Scientist: The target is a bacterial FeoA domain-containing protein: MPLTKLETGGKARIAELSGERRYLSRITSIGLNVGCEIEMMQNVKSCPLLVYGRDTMIALNRAESDHILVEVL

The starting binder is an antibody Fv: VH: EVQLVQSGAEVKKPGASVKVSCKASGYTSTNYFIHWVRQAPGQGLEWIGYIAPKRNSGTYRRKFQGRVTMTADTSTSTVYMELSSLRSEDTAVYYCARLPEPEFGLAYWGQGTLVTVSS VL: DVQVTQSPSSLSASVGDRVTITCRSSQSLQHENGGDLLSWYLHKPGKAPQLLIYEASSRASGVPDRFSGSGSGTDFTLTISSLQPEDFATYYCQQGFIVPFTFGQGTKVEIK

The predicted pose of the binder on its target:
Amino acid sequence: MPLTKLETGGKARIAELSGERRYLSRITSIGLNVGCEIEMMQNVKSCPLLVYGRDTMIALNRAESDHILVEVL
Amino acid sequence: EVQLVQSGAEVKKPGASVKVSCKASGYTSTNYFIHWVRQAPGQGLEWIGYIAPKRNSGTYRRKFQGRVTMTADTSTSTVYMELSSLRSEDTAVYYCARLPEPEFGLAYWGQGTLVTVSS
Amino acid sequence: DVQVTQSPSSLSASVGDRVTITCRSSQSLQHENGGDLLSWYLHKPGKAPQLLIYEASSRASGVPDRFSGSGSGTDFTLTISSLQPEDFATYYCQQGFIVPFTFGQGTKVEIK
Repeated sequence: MPLTKLETGGKARIAELSGERRYLSRITSIGLNVGCEIEMMQNVKSCPLLVYGRDTMIALNRAESDHILVEVL
Repeated sequence: EVQLVQSGAEVKKPGASVKVSCKASGYTSTNYFIHWVRQAPGQGLEWIGYIAPKRNSGTYRRKFQGRVTMTADTSTSTVYMELSSLRSEDTAVYYCARLPEPEFGLAYWGQGTLVTVSS
Repeated sequence: DVQVTQSPSSLSASVGDRVTITCRSSQSLQHENGGDLLSWYLHKPGKAPQLLIYEASSRASGVPDRFSGSGSGTDFTLTISSLQPEDFATYYCQQGFIVPFTFGQGTKVEIK
């Protein structure tokens, strides 16, 4: 499922990354690769997504995060 | 209006357990984590952990792992923190809180619950 | 764990003084897509902590203009441009970047 559909408190593993080359380069450089486990810290309408992954808080652009597919754990 | 209302003060003996409640109102409680923070007399603020109310699961600071359990009852919008095997150094005011997020400078704190551990 | 260390631990000041409190983090708090995940709180005995600054430099709603935050990465500053009677309190910085989230040890601002 798209990351933007993971509710606050949800835990998931990144299954697939797609989208613009520049965006993907930034996402992978902070360690959000396929297989990375994340917790959705906040998914509230009109706000950035906050995830906890790779031992840090990460703010993600909501529109571009539709291209991050996750497997719910 | 967002409010976090905690249960009243408690006095406990060493070795006992305490369970503090935090009832949320004025927002959709399943959309936000609740953090627990304490302050012992003469000390600073100490983060204990957080709970995801919808998952009914908590993440705890290592020093509390094995002694703290956080639970949630989403039907009453209430979260709980239980601390077991109490010691005198656990005497503190315990707070539940929604801590600030990026782009939103909003924080909400419960009124605090004094837990006194004495023989 | 990320340690955040405040300086000074206490200070004495008069109404009208400019007060500066520093917070240093053992690791950078800057995330890829935004500001630094550092907050400042005011805390008075018997009251819940009050948020002053979030994301290092943004003032929380209802917080007077005399409070400002600055800094990035590992070094952060809270400034009170003209201290008021209600500002005598203990101030805490808090990092929200790496679990466990941590508070500084506090800075007590006392009346001279």

Where do they meet?

Colleague: Every structure and binding outcome here is computed rather than measured. I'll mark the binder's heavy and light chains HC and LC, numbering each sequentially. HC covers target E7 to K11, the strand around E39 and M41, and the stretch from V44 to L50. LC meets target Y52, the strand from T56 to A59, and I30 on a helix.

Scientist: Each round is compared with the best design so far, the baseline. First comes R to E at HC position 55. The arginine hydrogen-bonds to the target's G9 backbone and lies against K11, a like charge. What happens to affinity?

Colleague: Predicted affinity falls sharply, and no reliable pose emerges. Glutamate looks attractive beside a lysine, but this spot may depend more on covering the surface around G9 than on pairing charges.

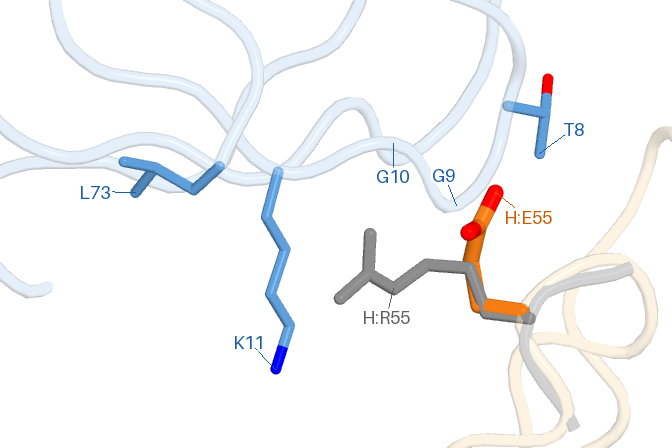
R to E at HC position 55, overlaid on the baseline pose near target G9 and K11, with the old side chain gray, the new one orange and target residues blue. Only one of the repeated predictions is pictured each time, with dashes for its possible hydrogen bonds; only those that persist from model to model count as bonds in the text.

Scientist: Take F to Y at LC position 97, which touches target T56 and pairs backbones with M57. Would that outcompete the baseline?

Colleague: No, it is predicted to lose. Its placement is uncertain, though the added hydroxyl may be awkward to accommodate beside that strand.

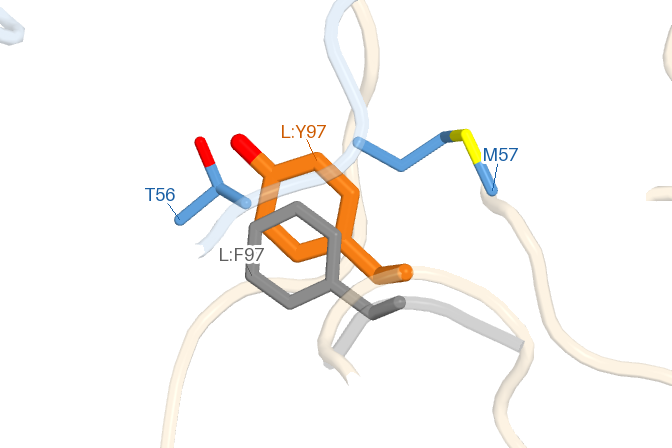
F to Y at LC position 97, beside target T56 and M57.

Scientist: Now two swaps: R to Y at HC position 55, by target G9 and K11, and V to F at LC position 99, which touches target Y52 and hydrogen-bonds to it through the backbone. How does recognition change?

Colleague: Modelled recognition improves, and both swaps enter the baseline. HC Y55 lies on target G9 and G10, while LC F99 keeps the Y52 contacts and adds M41 and M57. Glycines leave room for a flat ring, and methionines pack well against aromatics, so either swap could be responsible.

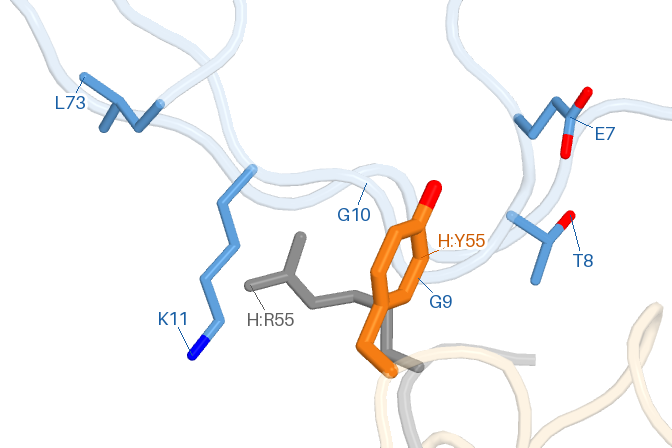
R to Y at HC position 55, near target G9, G10 and K11.

Scientist: HC F33 rests on target T8, G9, E39 and M41. In your opinion, does F to E at position 33 bind more poorly, or not?

Colleague: Far more poorly, by prediction, with no dependable pose. It probably removes packing against target M41 while putting a negative charge near E39.

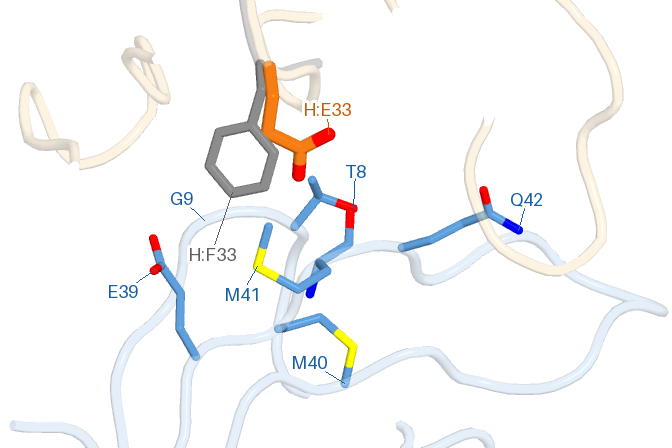
F to E at HC position 33, overlaid on the baseline pose near target E39 and M41.

Scientist: In this baseline, HC F104 contacts target Q42 and L50. What does F to D at position 104 do to affinity?

Colleague: It lowers predicted affinity. The new contacts are unclear, but a short, charged side chain is probably a poor partner for leucine.

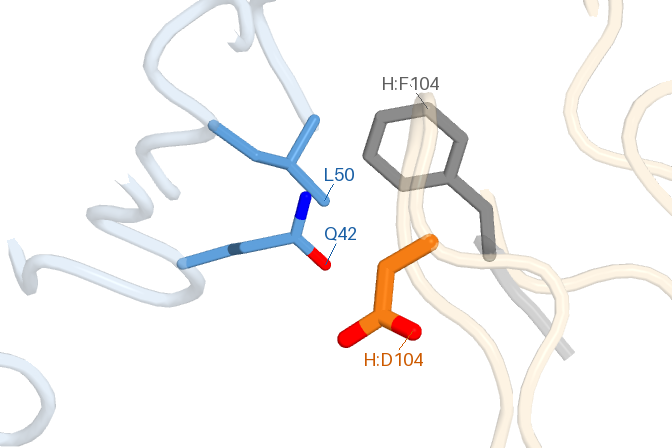
F to D at HC position 104, overlaid on the baseline pose near target Q42 and L50.

Scientist: Consider E to D at HC position 101 with I to S at LC position 98. The old residues touch target V44 and T56, respectively. Would the pair beat the baseline?

Colleague: No, it is expected to lose badly, and the model cannot place it with confidence. Both shorter side chains may lose reach, but I can't separate their effects.

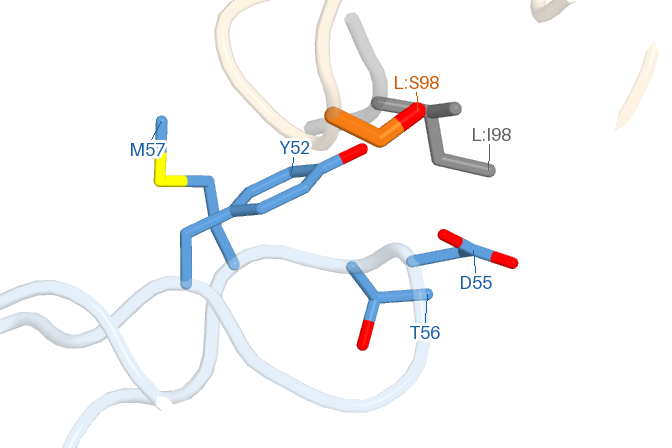
I to S at LC position 98, overlaid on the baseline pose near target Y52 and T56.

Scientist: HC Y50 hydrogen-bonds to target E39 and lies against E39 and M41. How does Y to F at position 50 alter recognition?

Colleague: Predicted recognition becomes much worse, leaving no trustworthy pose. Only the hydroxyl is removed, which suggests that its bond to the target's carboxylate matters greatly.

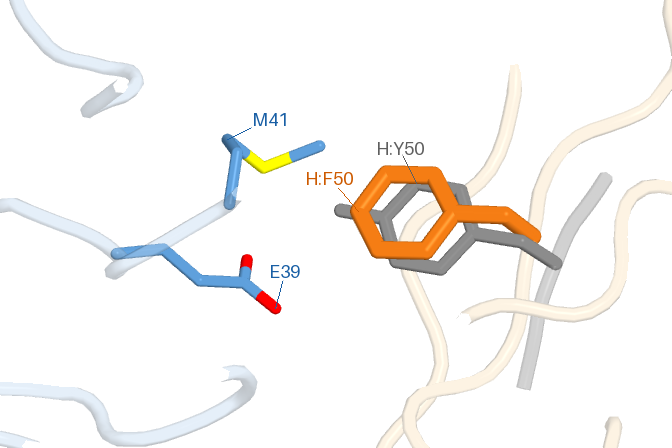
Y to F at HC position 50, beside target E39 and M41.

Scientist: LC N33 touches target A59 and hydrogen-bonds to its backbone. Would you judge N to F at position 33 weaker than the baseline, or not?

Colleague: No, predicted binding is far stronger, and the swap is kept. The ring reaches target R26, I27 and I30 on the helix and I58 on the strand, while the backbone bonds to A59. It likely fills a hydrophobic patch that asparagine leaves uncovered.

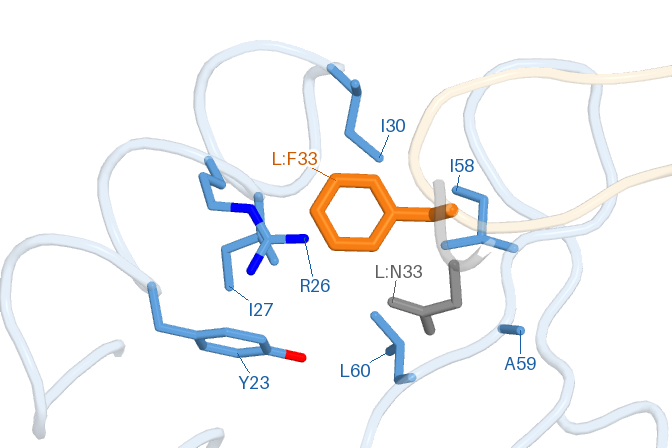
N to F at LC position 33, among target R26, I27, I30, I58 and A59.

Scientist: Next is E to L at HC position 103 with F to I at LC position 97. The glutamate currently touches target C47; the phenylalanine touches M57 and pairs with its backbone. What happens to affinity?

Colleague: Computed affinity holds steady, so the baseline stays. HC L103 meets target P48, and LC I97 keeps the backbone bond. The ring at LC 97 seems dispensable, although the tyrosine result shows that not every side chain fits.

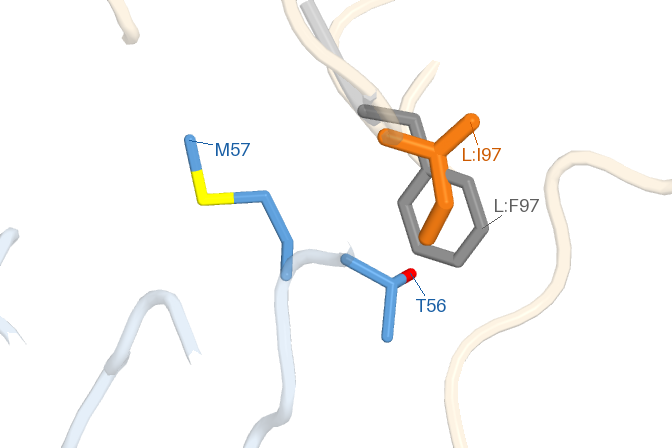
F to I at LC position 97, beside target T56 and M57.

Scientist: HC F33 now contacts target T8, G9 and M41. Would F to V at position 33 outcompete the baseline?

Colleague: Yes, it is predicted to, and it becomes the baseline. Valine keeps only M41, but HC N31 regains a backbone bond to target T8, and HC Y32 meets Q42 and V44. A smaller side chain may let the loop settle, provided it is nonpolar, unlike the earlier glutamate.

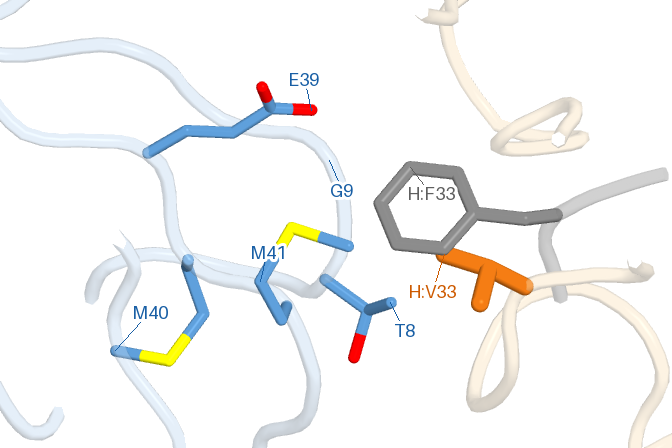
F to V at HC position 33, near target T8, G9 and M41.

Scientist: LC H31 leans on target I58. How does H to M at position 31 affect recognition?

Colleague: Modelled recognition is essentially unchanged, so histidine stays. Methionine touches target A59 instead, while LC E32 loses a salt bridge to R26 and gains contact with I30. The gains and losses may cancel.

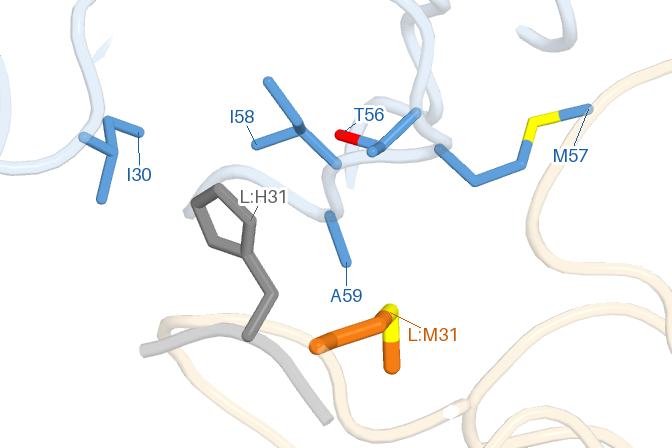
H to M at LC position 31, near target I58 and A59.

Scientist: Combine that swap with I to A at LC position 98, where isoleucine touches target T56. Do you think binding suffers, or not?

Colleague: No, predicted binding is comparable, and neither is kept. LC M31 again meets target A59, and LC A98 only grazes Y52 and D55. The isoleucine's bulk appears unnecessary here.

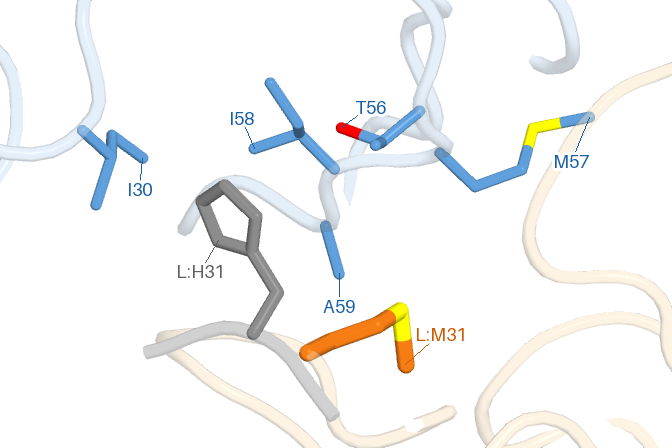
H to M at LC position 31, with target I30 and T56 to A59.

Scientist: HC N31 bonds through its backbone to target T8. What does N to F at position 31 do to affinity?

Colleague: Nothing meaningful in the prediction, so asparagine remains. The bond persists, presumably because it doesn't need a particular side chain.

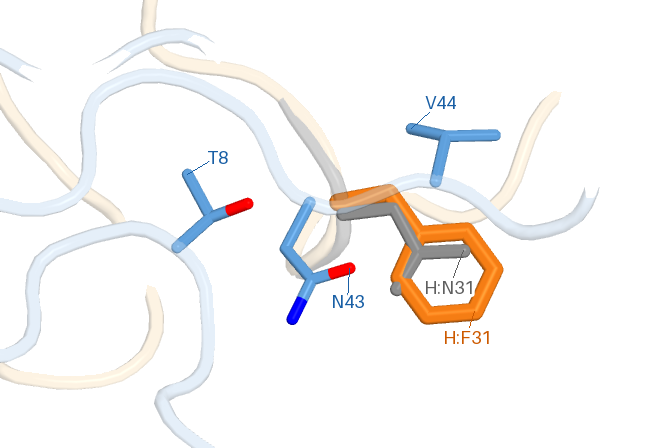
N to F at HC position 31, near target T8, N43 and V44.

Scientist: HC P102 sits against target L50 and A59. Would P to F at position 102 win against the baseline?

Colleague: They look evenly matched in the model, so proline stays. The phenylalanine merely brushes target C47 and P48, but the backbones of HC P100 and E101 gain bonds to Q42. The loop may compensate by rearranging.

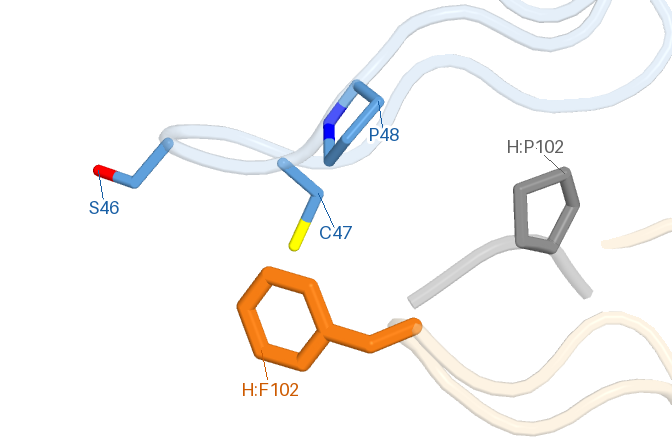
P to F at HC position 102, with the old binder overlaid on the new pose near target C47 and P48.

Scientist: HC E103 now touches target P48. How does E to Y at position 103 alter recognition?

Colleague: Predicted recognition is about the same, and the baseline stands. Tyrosine also touches P48. Together with the leucine variant, this suggests that charge matters little here.

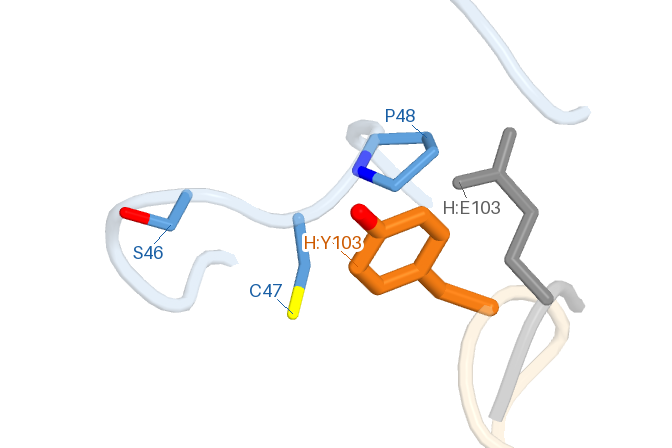
E to Y at HC position 103, beside target S46, C47 and P48.

Scientist: Take P to H at HC position 100, which has no consistent target contact, with I to A at LC position 98, which touches target T56. Is that a poorer binder, in your view?

Colleague: No, computed binding is similar, and neither swap is adopted. HC H100 skims target Q42, and LC A98 skims Y52 and D55. Such light contacts probably add little.

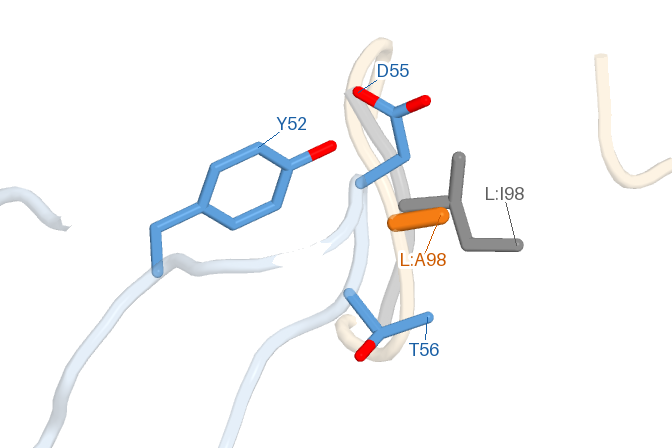
I to A at LC position 98, near target Y52, D55 and T56.

Scientist: HC Y32 rests against target Q42 and V44. What does Y to M at position 32 do to affinity?

Colleague: It lowers predicted affinity, so tyrosine stays. Methionine loses both contacts and scarcely reaches target T8. The broad ring probably covers that surface better than a flexible chain.

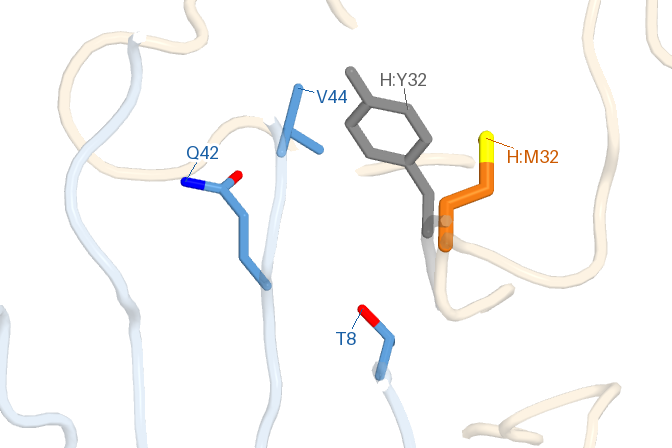
Y to M at HC position 32, near target T8, Q42 and V44.

Scientist: Which design is best overall?

Colleague: The one carrying HC V33 and Y55 with LC F33 and F99, predicted to bind far better than the start: VH: EVQLVQSGAEVKKPGASVKVSCKASGYTSTNYVIHWVRQAPGQGLEWIGYIAPKYNSGTYRRKFQGRVTMTADTSTSTVYMELSSLRSEDTAVYYCARLPEPEFGLAYWGQGTLVTVSS VL: DVQVTQSPSSLSASVGDRVTITCRSSQSLQHEFGGDLLSWYLHKPGKAPQLLIYEASSRASGVPDRFSGSGSGTDFTLTISSLQPEDFATYYCQQGFIFPFTFGQGTKVEIK

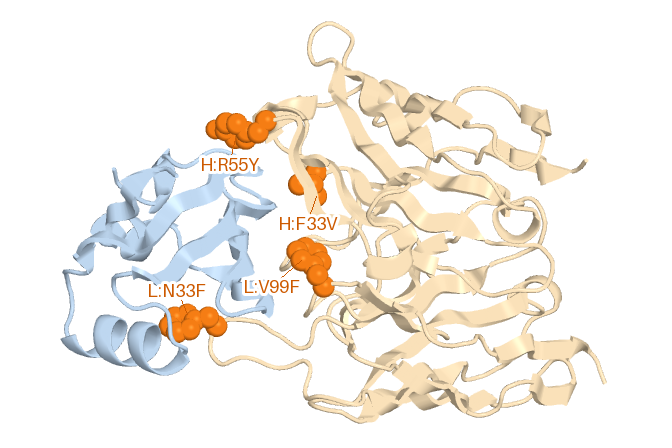
The final complex, with the target pale blue, the binder pale orange and side chains that differ from the start as orange spheres.

Scientist: So what does this target want from a binder?

Colleague: The predictions favor a hydrophobic ring at LC 33 against the target's helix, a tyrosine at HC 50 bonding to target E39, and a small nonpolar residue at HC 33 against target M41. They favor keeping the rings at HC 32 and 104, and having aromatics at HC 55 and LC 99, though those two are supported only as a pair. LC 97 suits a nonpolar residue whose backbone pairs with target M57. HC 31, 100, 102 and 103 and LC 31 look more tolerant.

They argue against acidic residues at HC 33, 55 and 104, tyrosine at LC 97, and combining aspartate at HC 101 with serine at LC 98.